# Building a Minibinder Around a Tryptophan Strand Site

The most distinctive feature of this site is a tryptophan on a strand of the target, an unannotated protein from an Actinomycetes bacterium. Tryptophan has a broad, mostly nonpolar aromatic side chain, so it offers a binder a large surface to cover. The binder was a minibinder of 75 residues.

Target sequence: MIERIRTQGALGASGYIMMKMNSLVDPEIIDELYAAATAGAKIDLIVRGICCLRPGVPGLSEGIRVRSIVGRFLEHSRIYKFGADPTSAEYLIGSADMMPRNLDRRVEAITPITDPRLCSRLEEILTIELDDDVLAWSLGADGDWSKVPTTRGVDTHATLGQRTRQRSLTS

Starting binder sequence: PTLAEIMDKNVSAGVREMLRRGISKSRDPLDVAHDVHDWWEEYSHLMTQEEKADYQEAARIFGKRYGIYIPVHDN

Folding the sequences together gives this model.
Amino acid sequence: MIERIRTQGALGASGYIMMKMNSLVDPEIIDELYAAATAGAKIDLIVRGICCLRPGVPGLSEGIRVRSIVGRFLEHSRIYKFGADPTSAEYLIGSADMMPRNLDRRVEAITPITDPRLCSRLEEILTIELDDDVLAWSLGADGDWSKVPTTRGVDTHATLGQRTRQRSLTS
Amino acid sequence: PTLAEIMDKNVSAGVREMLRRGISKSRDPLDVAHDVHDWWEEYSHLMTQEEKADYQEAARIFGKRYGIYIPVHDN
């Protein structure tokens, strides 16, 4: 994880990171995200639960955006994308639970996805969640959450449900 | 009495007690933040609009104090 973040940071303005996760609390990961953004990478974060990263702070996190999407449909999935171009980006999925007990370290099993059809589906999910303007709230540099203004009517739950039904009808 | 017992009898009192425990620093702020988020998801549908507003404001103040931002949004 950390090496992939650093690789995108080394690309400067050409670097891109997208992460969908339950909570963002690991100070080592957060510091590496700040470093990558300071180096010029653009970073999009969808965090379902608590977030210890402050986006949009001048000189620290100007290239970082943080969103939370209200609702329970597919909110527990963990998806990671490294690279801006969907045809060459690396996609990974995370296991929900690798907590061995009361240790203060959470071990997440992450699995690279190389099948182009699965990568295309992961890209679709991430695009819909970034476009969501019905259920999404954004975290500001002041630490406040603000509702994303609804202009296009993209609802993550409705859109993903519709595309699942459409695929079932065509198979 | 436990927090769960307080919530069963009065959601508003339970919300305030949970936030007081975090504010008093009797627990790790990160653990408090996880509880605050989990309780919102479990109990917010039982809250009045006034109770939700109080909860959201307290979570906002907590978040700014500790740098732990808690999404307690009403849909």

That tryptophan is W145 of the target. In the starting model, four residues of one binder loop, Y69, I70, P71 and H73, all touched it. Nearby lay a second tryptophan, W137, the greasy residues V25, I50 and V70, and two charged ones, R48 and D144. Binder helix 3 covered V25, I50 and R48, while R60 and K64 on helix 4 formed salt bridges with D144.

Each round below tried two changes on the incumbent, the best design so far. Structures and outcomes alike were computed by models, and no experiment has checked any of them.

## The loop beside W137 and W145

The first round combined P71I and H73K, both in the loop after helix 4. The pair was predicted to be advantageous, and it became the new incumbent. P71 had rested against G49, S68 and W145 of the target. I71 kept those neighbours, added V70 and W137, and formed a backbone-to-backbone hydrogen bond with G49. K73 kept only W137 of the three residues H73 had touched. A likely reason for the gain is the extra nonpolar contact made by isoleucine, though the two changes were not separated.

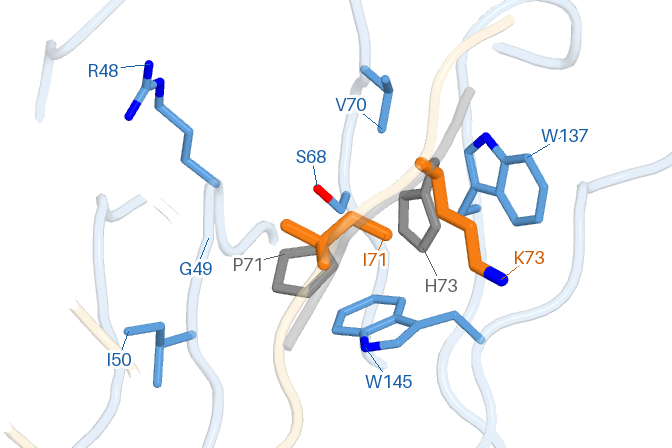
Close-up of P71I and H73K beside target residues G49, S68, V70, W137 and W145, with the old side chains in gray, the new ones in orange and the target in blue. Here and below, any dashes link polar atoms that lie close in one sampled model; some don't hold up in repeat predictions, and the text doesn't count them.

## Helix 3 over V25, I50 and R48

The next round took the incumbent, now carrying I71 and K73, and tried L30M with E41I on helix 3. The pair was predicted to be tolerated, with no real change, so the incumbent stayed. M30 still lay against V25 of the target, as L30 had. I41 gave up the salt bridge that E41 made with R48 and found no steady contact in its place. Exchanging one flexible nonpolar side chain for another probably cost little at position 30, but the small effect of losing the salt bridge is not explained by the contacts.

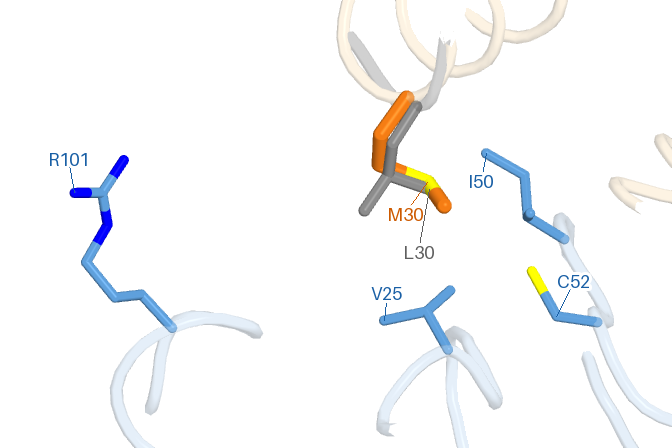
Close-up of L30M near target residues V25, I50, C52 and R101.

L30F was then paired with A33D, one helical turn along. This was predicted to be severely damaging, and the incumbent was kept. L30 had touched V25, and A33 had made only a marginal contact with I50. The model could not place the changed binder with confidence, so the new contacts cannot be read. A negative charge at position 33 may have suited greasy I50 poorly, but the round cannot say how much of the loss belonged to F30.

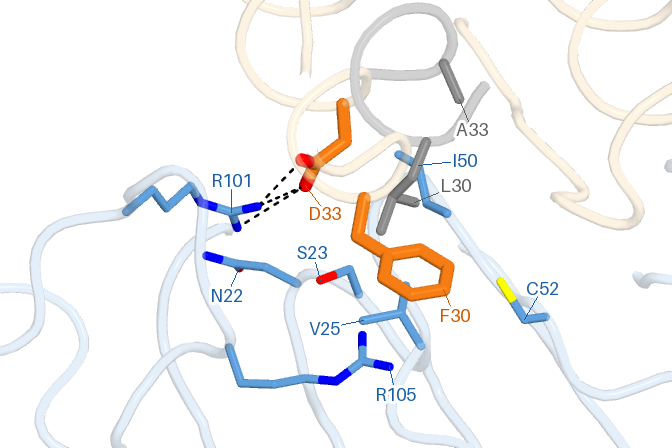
Close-up of L30F and A33D near target residues V25, I50, C52 and R101.

The following round joined L30V on the helix to K73R in the loop. By the score the result was level with the incumbent, which remained in place. V30 held on to V25. R73 stayed against W137 and added a side-chain hydrogen bond to the backbone of W145, while Y69 lost its contact with C51. Lysine and arginine are both long and positively charged, which probably explains why the exchange at 73 was easily absorbed.

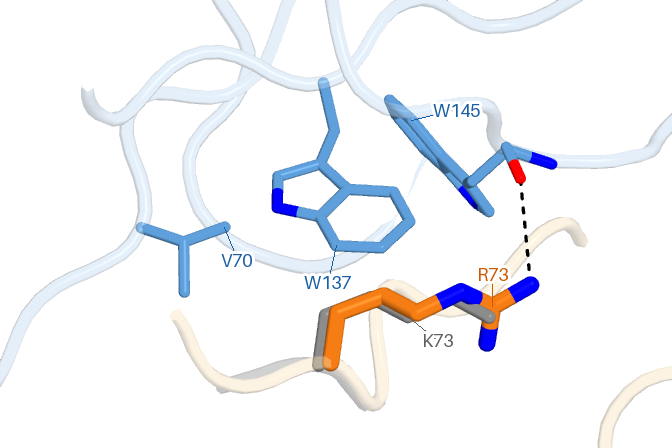
Close-up of K73R near target residues V70, W137 and W145.

## The loop from C52 to V70

I68V and D74L came next, both in the binder loop. The modelled interaction got much weaker, and the incumbent stood. Yet the listed contacts hardly moved: V68 touched C52 just as I68 had, and L74, like D74, only grazed V70 and W137. The contacts therefore don't explain the drop, and neither change can be singled out.

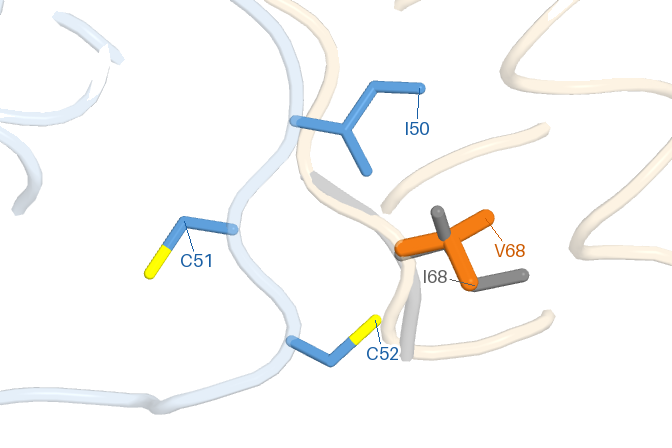
Close-up of I68V near target residues I50, C51 and C52.

Position 71 was revisited with I71F, alongside D28K in a loop ahead of helix 3. The pair was predicted to be tolerated, and the incumbent did not change. F71 kept every contact of I71: the backbone hydrogen bond with G49 and the surfaces of G49, S68, V70, W137 and W145. K28, like D28, had no steady contact with the target. Binder residue N75 lost its hydrogen bonds to V70, L135 and W137, at no visible cost overall. Phenylalanine is nonpolar like isoleucine, which probably let it serve among these neighbours.

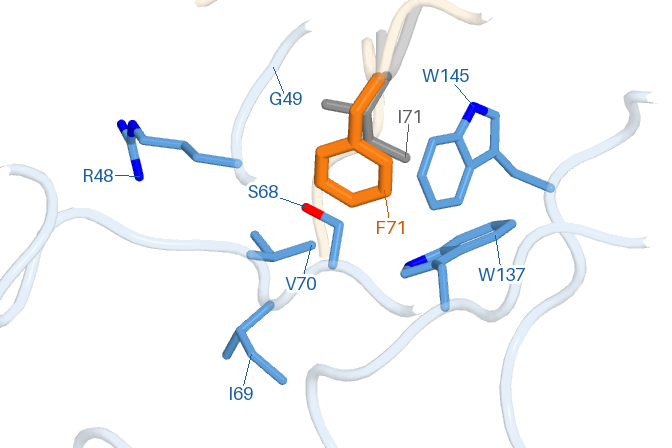
Close-up of I71F near target residues G49, S68, V70, W137 and W145.

Another aromatic residue followed, I71Y, together with N75F at the end of the chain. This design was far inferior by the score, so the incumbent was retained. Y71 reproduced the contacts of I71. N75 had used its side chain to hydrogen-bond with W137 and with the backbone of V70 and L135; F75 merely lay against V70 and L135. Tyrosine's added polar hydroxyl may have been unwelcome beside so much nonpolar surface, but N75F could also have contributed.

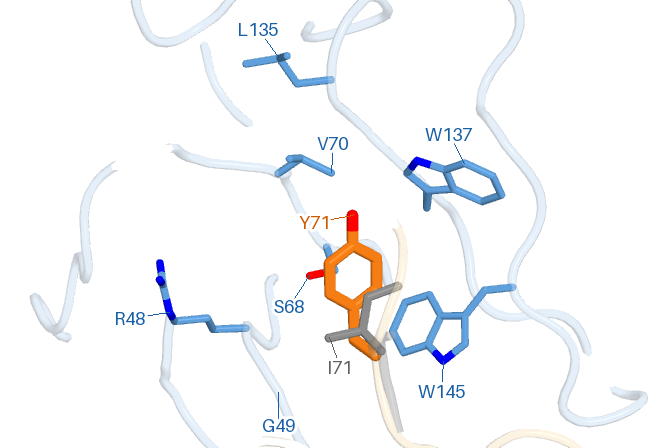
Close-up of I71Y near target residues G49, S68, V70, W137 and W145.

The same two positions then took I71T and N75H. The pair was predicted to be damaging, though less drastically than the one before, and the incumbent held. T71 gained side-chain hydrogen bonds to S68 and to the backbone of R48 and G49, but lost its contacts with V70, W137 and W145. H75 gave up the hydrogen bonds of N75 and touched V70, G71 and R72 instead. Threonine is smaller and more polar than isoleucine, so it probably covered the tryptophans less well; the share due to H75 is unknown.

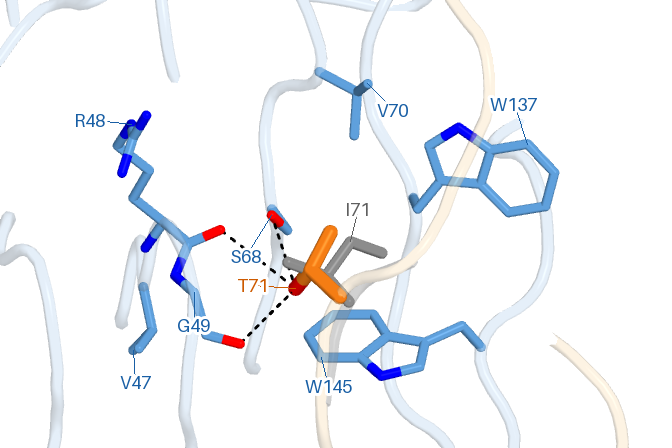
Close-up of I71T near target residues R48, G49, S68, V70, W137 and W145.

## Helix 3 between I50 and R101

Attention returned to helix 3 with H34F and E42D. By the score this was a match for the incumbent, not an improvement, and nothing was carried forward. H34 had touched only I50. F34 reached S23, I50, R101 and R105 of the target, while position 42 had no steady contact before or after. The wider contact of F34 did not show up as a predicted gain here, and the contacts don't say why.

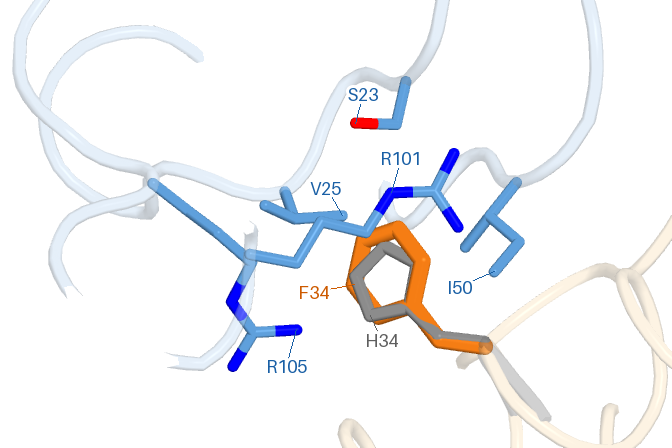
Close-up of H34F near target residues S23, V25, I50, R101 and R105.

## Y69 and its neighbours in the loop

Y69V was tried with N75D. The modelled interaction became far weaker, leaving the incumbent in place. Y69 had paired with C51 through a backbone-to-backbone hydrogen bond and lain against C51, R54, L139 and G143. The changed binder had no trustworthy placement, so its contacts cannot be compared. Valine is much smaller than tyrosine and lacks its aromatic ring, a plausible reason for trouble, though N75D may have shared in it.

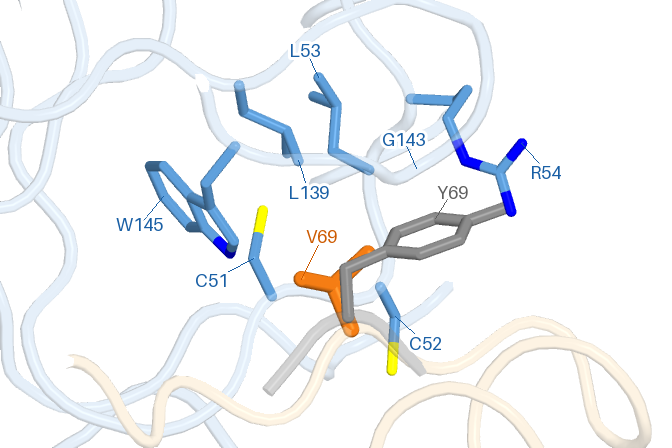
Close-up of Y69V near target residues C51, R54, L139, G143 and W145.

Tyrosine then entered at two places, H37Y on helix 3 and I71Y in the loop. Together they were predicted to be strongly damaging, and the incumbent survived. Y37 kept G49 and I50 and gained a hydrogen bond to R48. Y71 kept the neighbours of I71 and also touched R48. Elsewhere, I70 lost its backbone hydrogen bond to W145, and N75 lost those to W137 and the backbone of L135. Those losses may have outweighed the gains, but the round does not show which tyrosine mattered more.

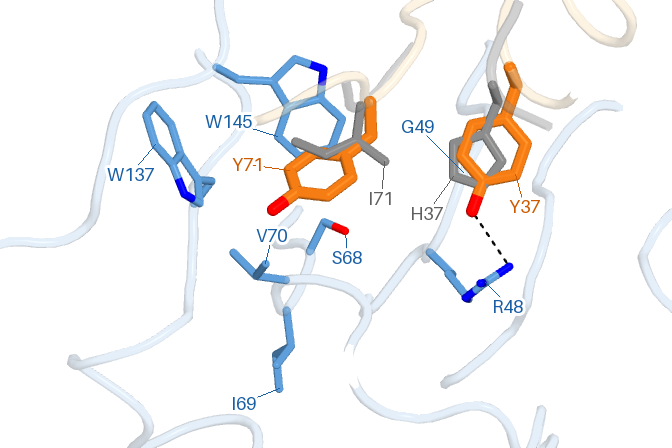
Close-up of I71Y and H37Y near target residues R48, G49, S68, V70, W137 and W145.

E41R was next, again with I71F. The pair was predicted to be tolerated, neither better nor worse than the incumbent, which stayed. E41 had formed a salt bridge with R48. R41 instead sat near the like charges of R48 and R72, while forming a salt bridge with E75 of the target. That new bridge may have offset the repulsion. F71 again preserved all the contacts of I71.

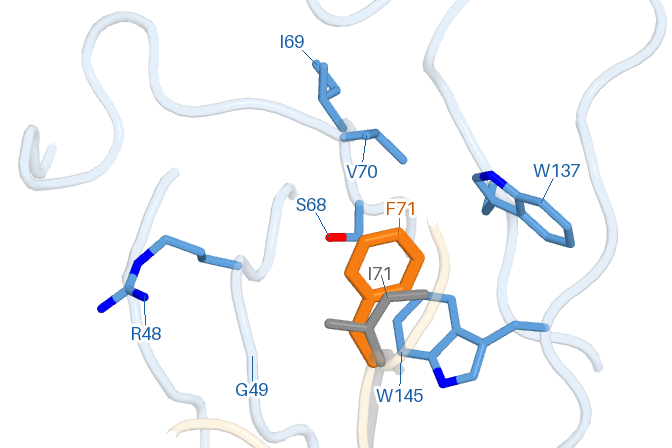
Close-up of I71F near target residues G49, S68, V70, W137 and W145.

On helix 4, K64H was combined with I71Y. The result was far inferior by the score, and the incumbent was unchanged. K64 had made a salt bridge with D144. H64 replaced it with hydrogen bonds to D144 and to the backbone of D142. Y71 kept its neighbours and added a hydrogen bond to the backbone of V70, while N75 lost its bonds to the backbone of V70 and L135. Histidine carries positive charge less reliably than lysine, which may have weakened the pairing with D144, but Y71 was present too.

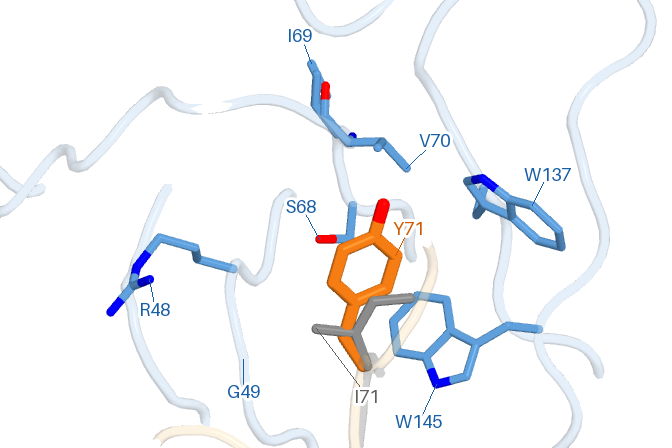
Close-up of I71Y near target residues G49, S68, V70, W137 and W145.

Two loop positions changed at once in Y69M and I71N. This was predicted to be severely damaging, so the incumbent carried on. M69 kept the backbone bond with C51 and the neighbours of Y69, and even added C52. N71 kept the backbone bond with G49 and gained a hydrogen bond to S68, but no longer touched V70 or W137. Polar asparagine was probably a poor substitute for isoleucine there, although the loss of tyrosine's ring at 69 could also have counted.

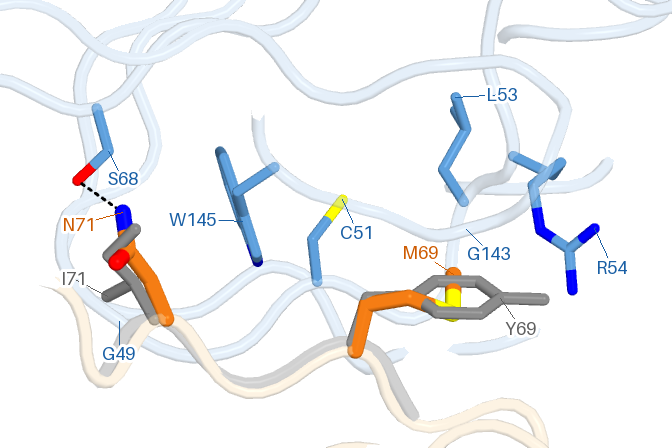
Close-up of Y69M and I71N near target residues G49, C51, R54, S68, G143 and W145.

## Helix 3 and the loop before it

H34F came back, this time with S24V in the loop ahead of helix 3. The pair was predicted to be advantageous and replaced the incumbent. F34 lay against S23, V25, I50 and R101, where H34 had touched only I50. V24 had no steady contact with the target, and neither had S24. The added nonpolar and aromatic contact of F34 may have helped, but the earlier round with H34F brought no gain, so the role of S24V remains open.

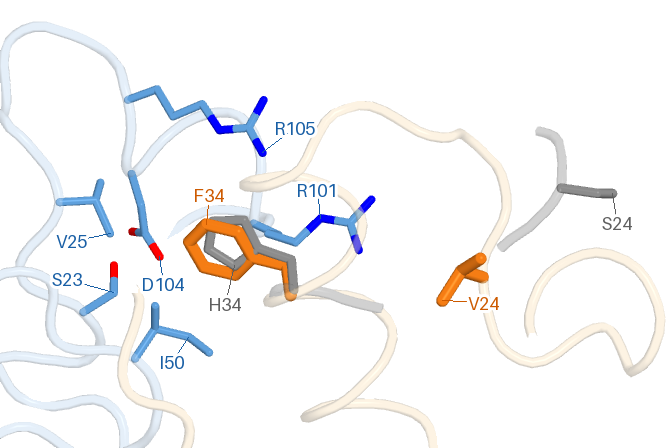
Close-up of H34F and S24V near target residues S23, V25, I50 and R101.

This last incumbent was the overall best, carrying S24V, H34F, P71I and H73K. Its modelled interaction was far stronger than that of the starting design.

Final binder sequence: PTLAEIMDKNVSAGVREMLRRGIVKSRDPLDVAFDVHDWWEEYSHLMTQEEKADYQEAARIFGKRYGIYIIVKDN

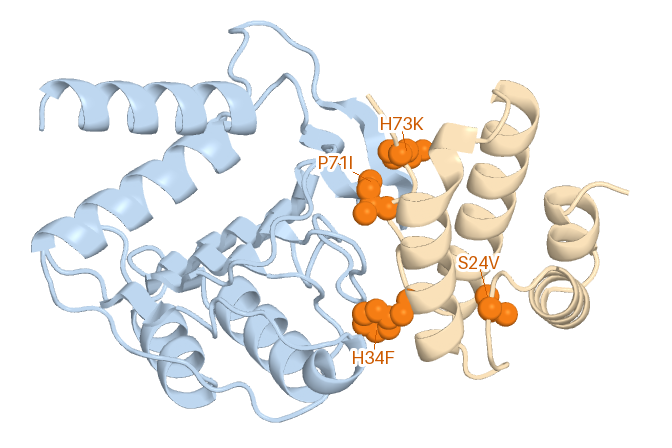
The whole final complex, with the target in pale blue, the binder in pale orange and the side chains that differ from the start as orange spheres.

## What this target wants from a binder

The predictions favored a nonpolar side chain at position 71, facing V70, W137 and W145. Isoleucine served best and phenylalanine was tolerated twice. Threonine, asparagine and tyrosine appeared only in losing rounds, always with a second change, so polar groups there are best treated with caution.

At position 69, tyrosine was the safest choice: valine and methionine both coincided with large losses, though neither was tested alone. N75 also looked worth keeping, with the same doubt, since its hydrogen bonds disappeared in one tolerated round. Position 73 accepted a long positive side chain, either lysine or arginine.

On helix 3, position 30 needed a nonpolar residue against V25, and leucine, methionine and valine all sufficed. Phenylalanine at 34 was neutral in one pairing and part of a gain in another. The salt bridge from E41 to R48 seemed dispensable, as its loss was tolerated twice. A negative charge at position 33, near I50, was a risk.

On helix 4, the predictions favored keeping positive residues at 60 and 64 to face D144, although R60 was never changed and K64 only in company.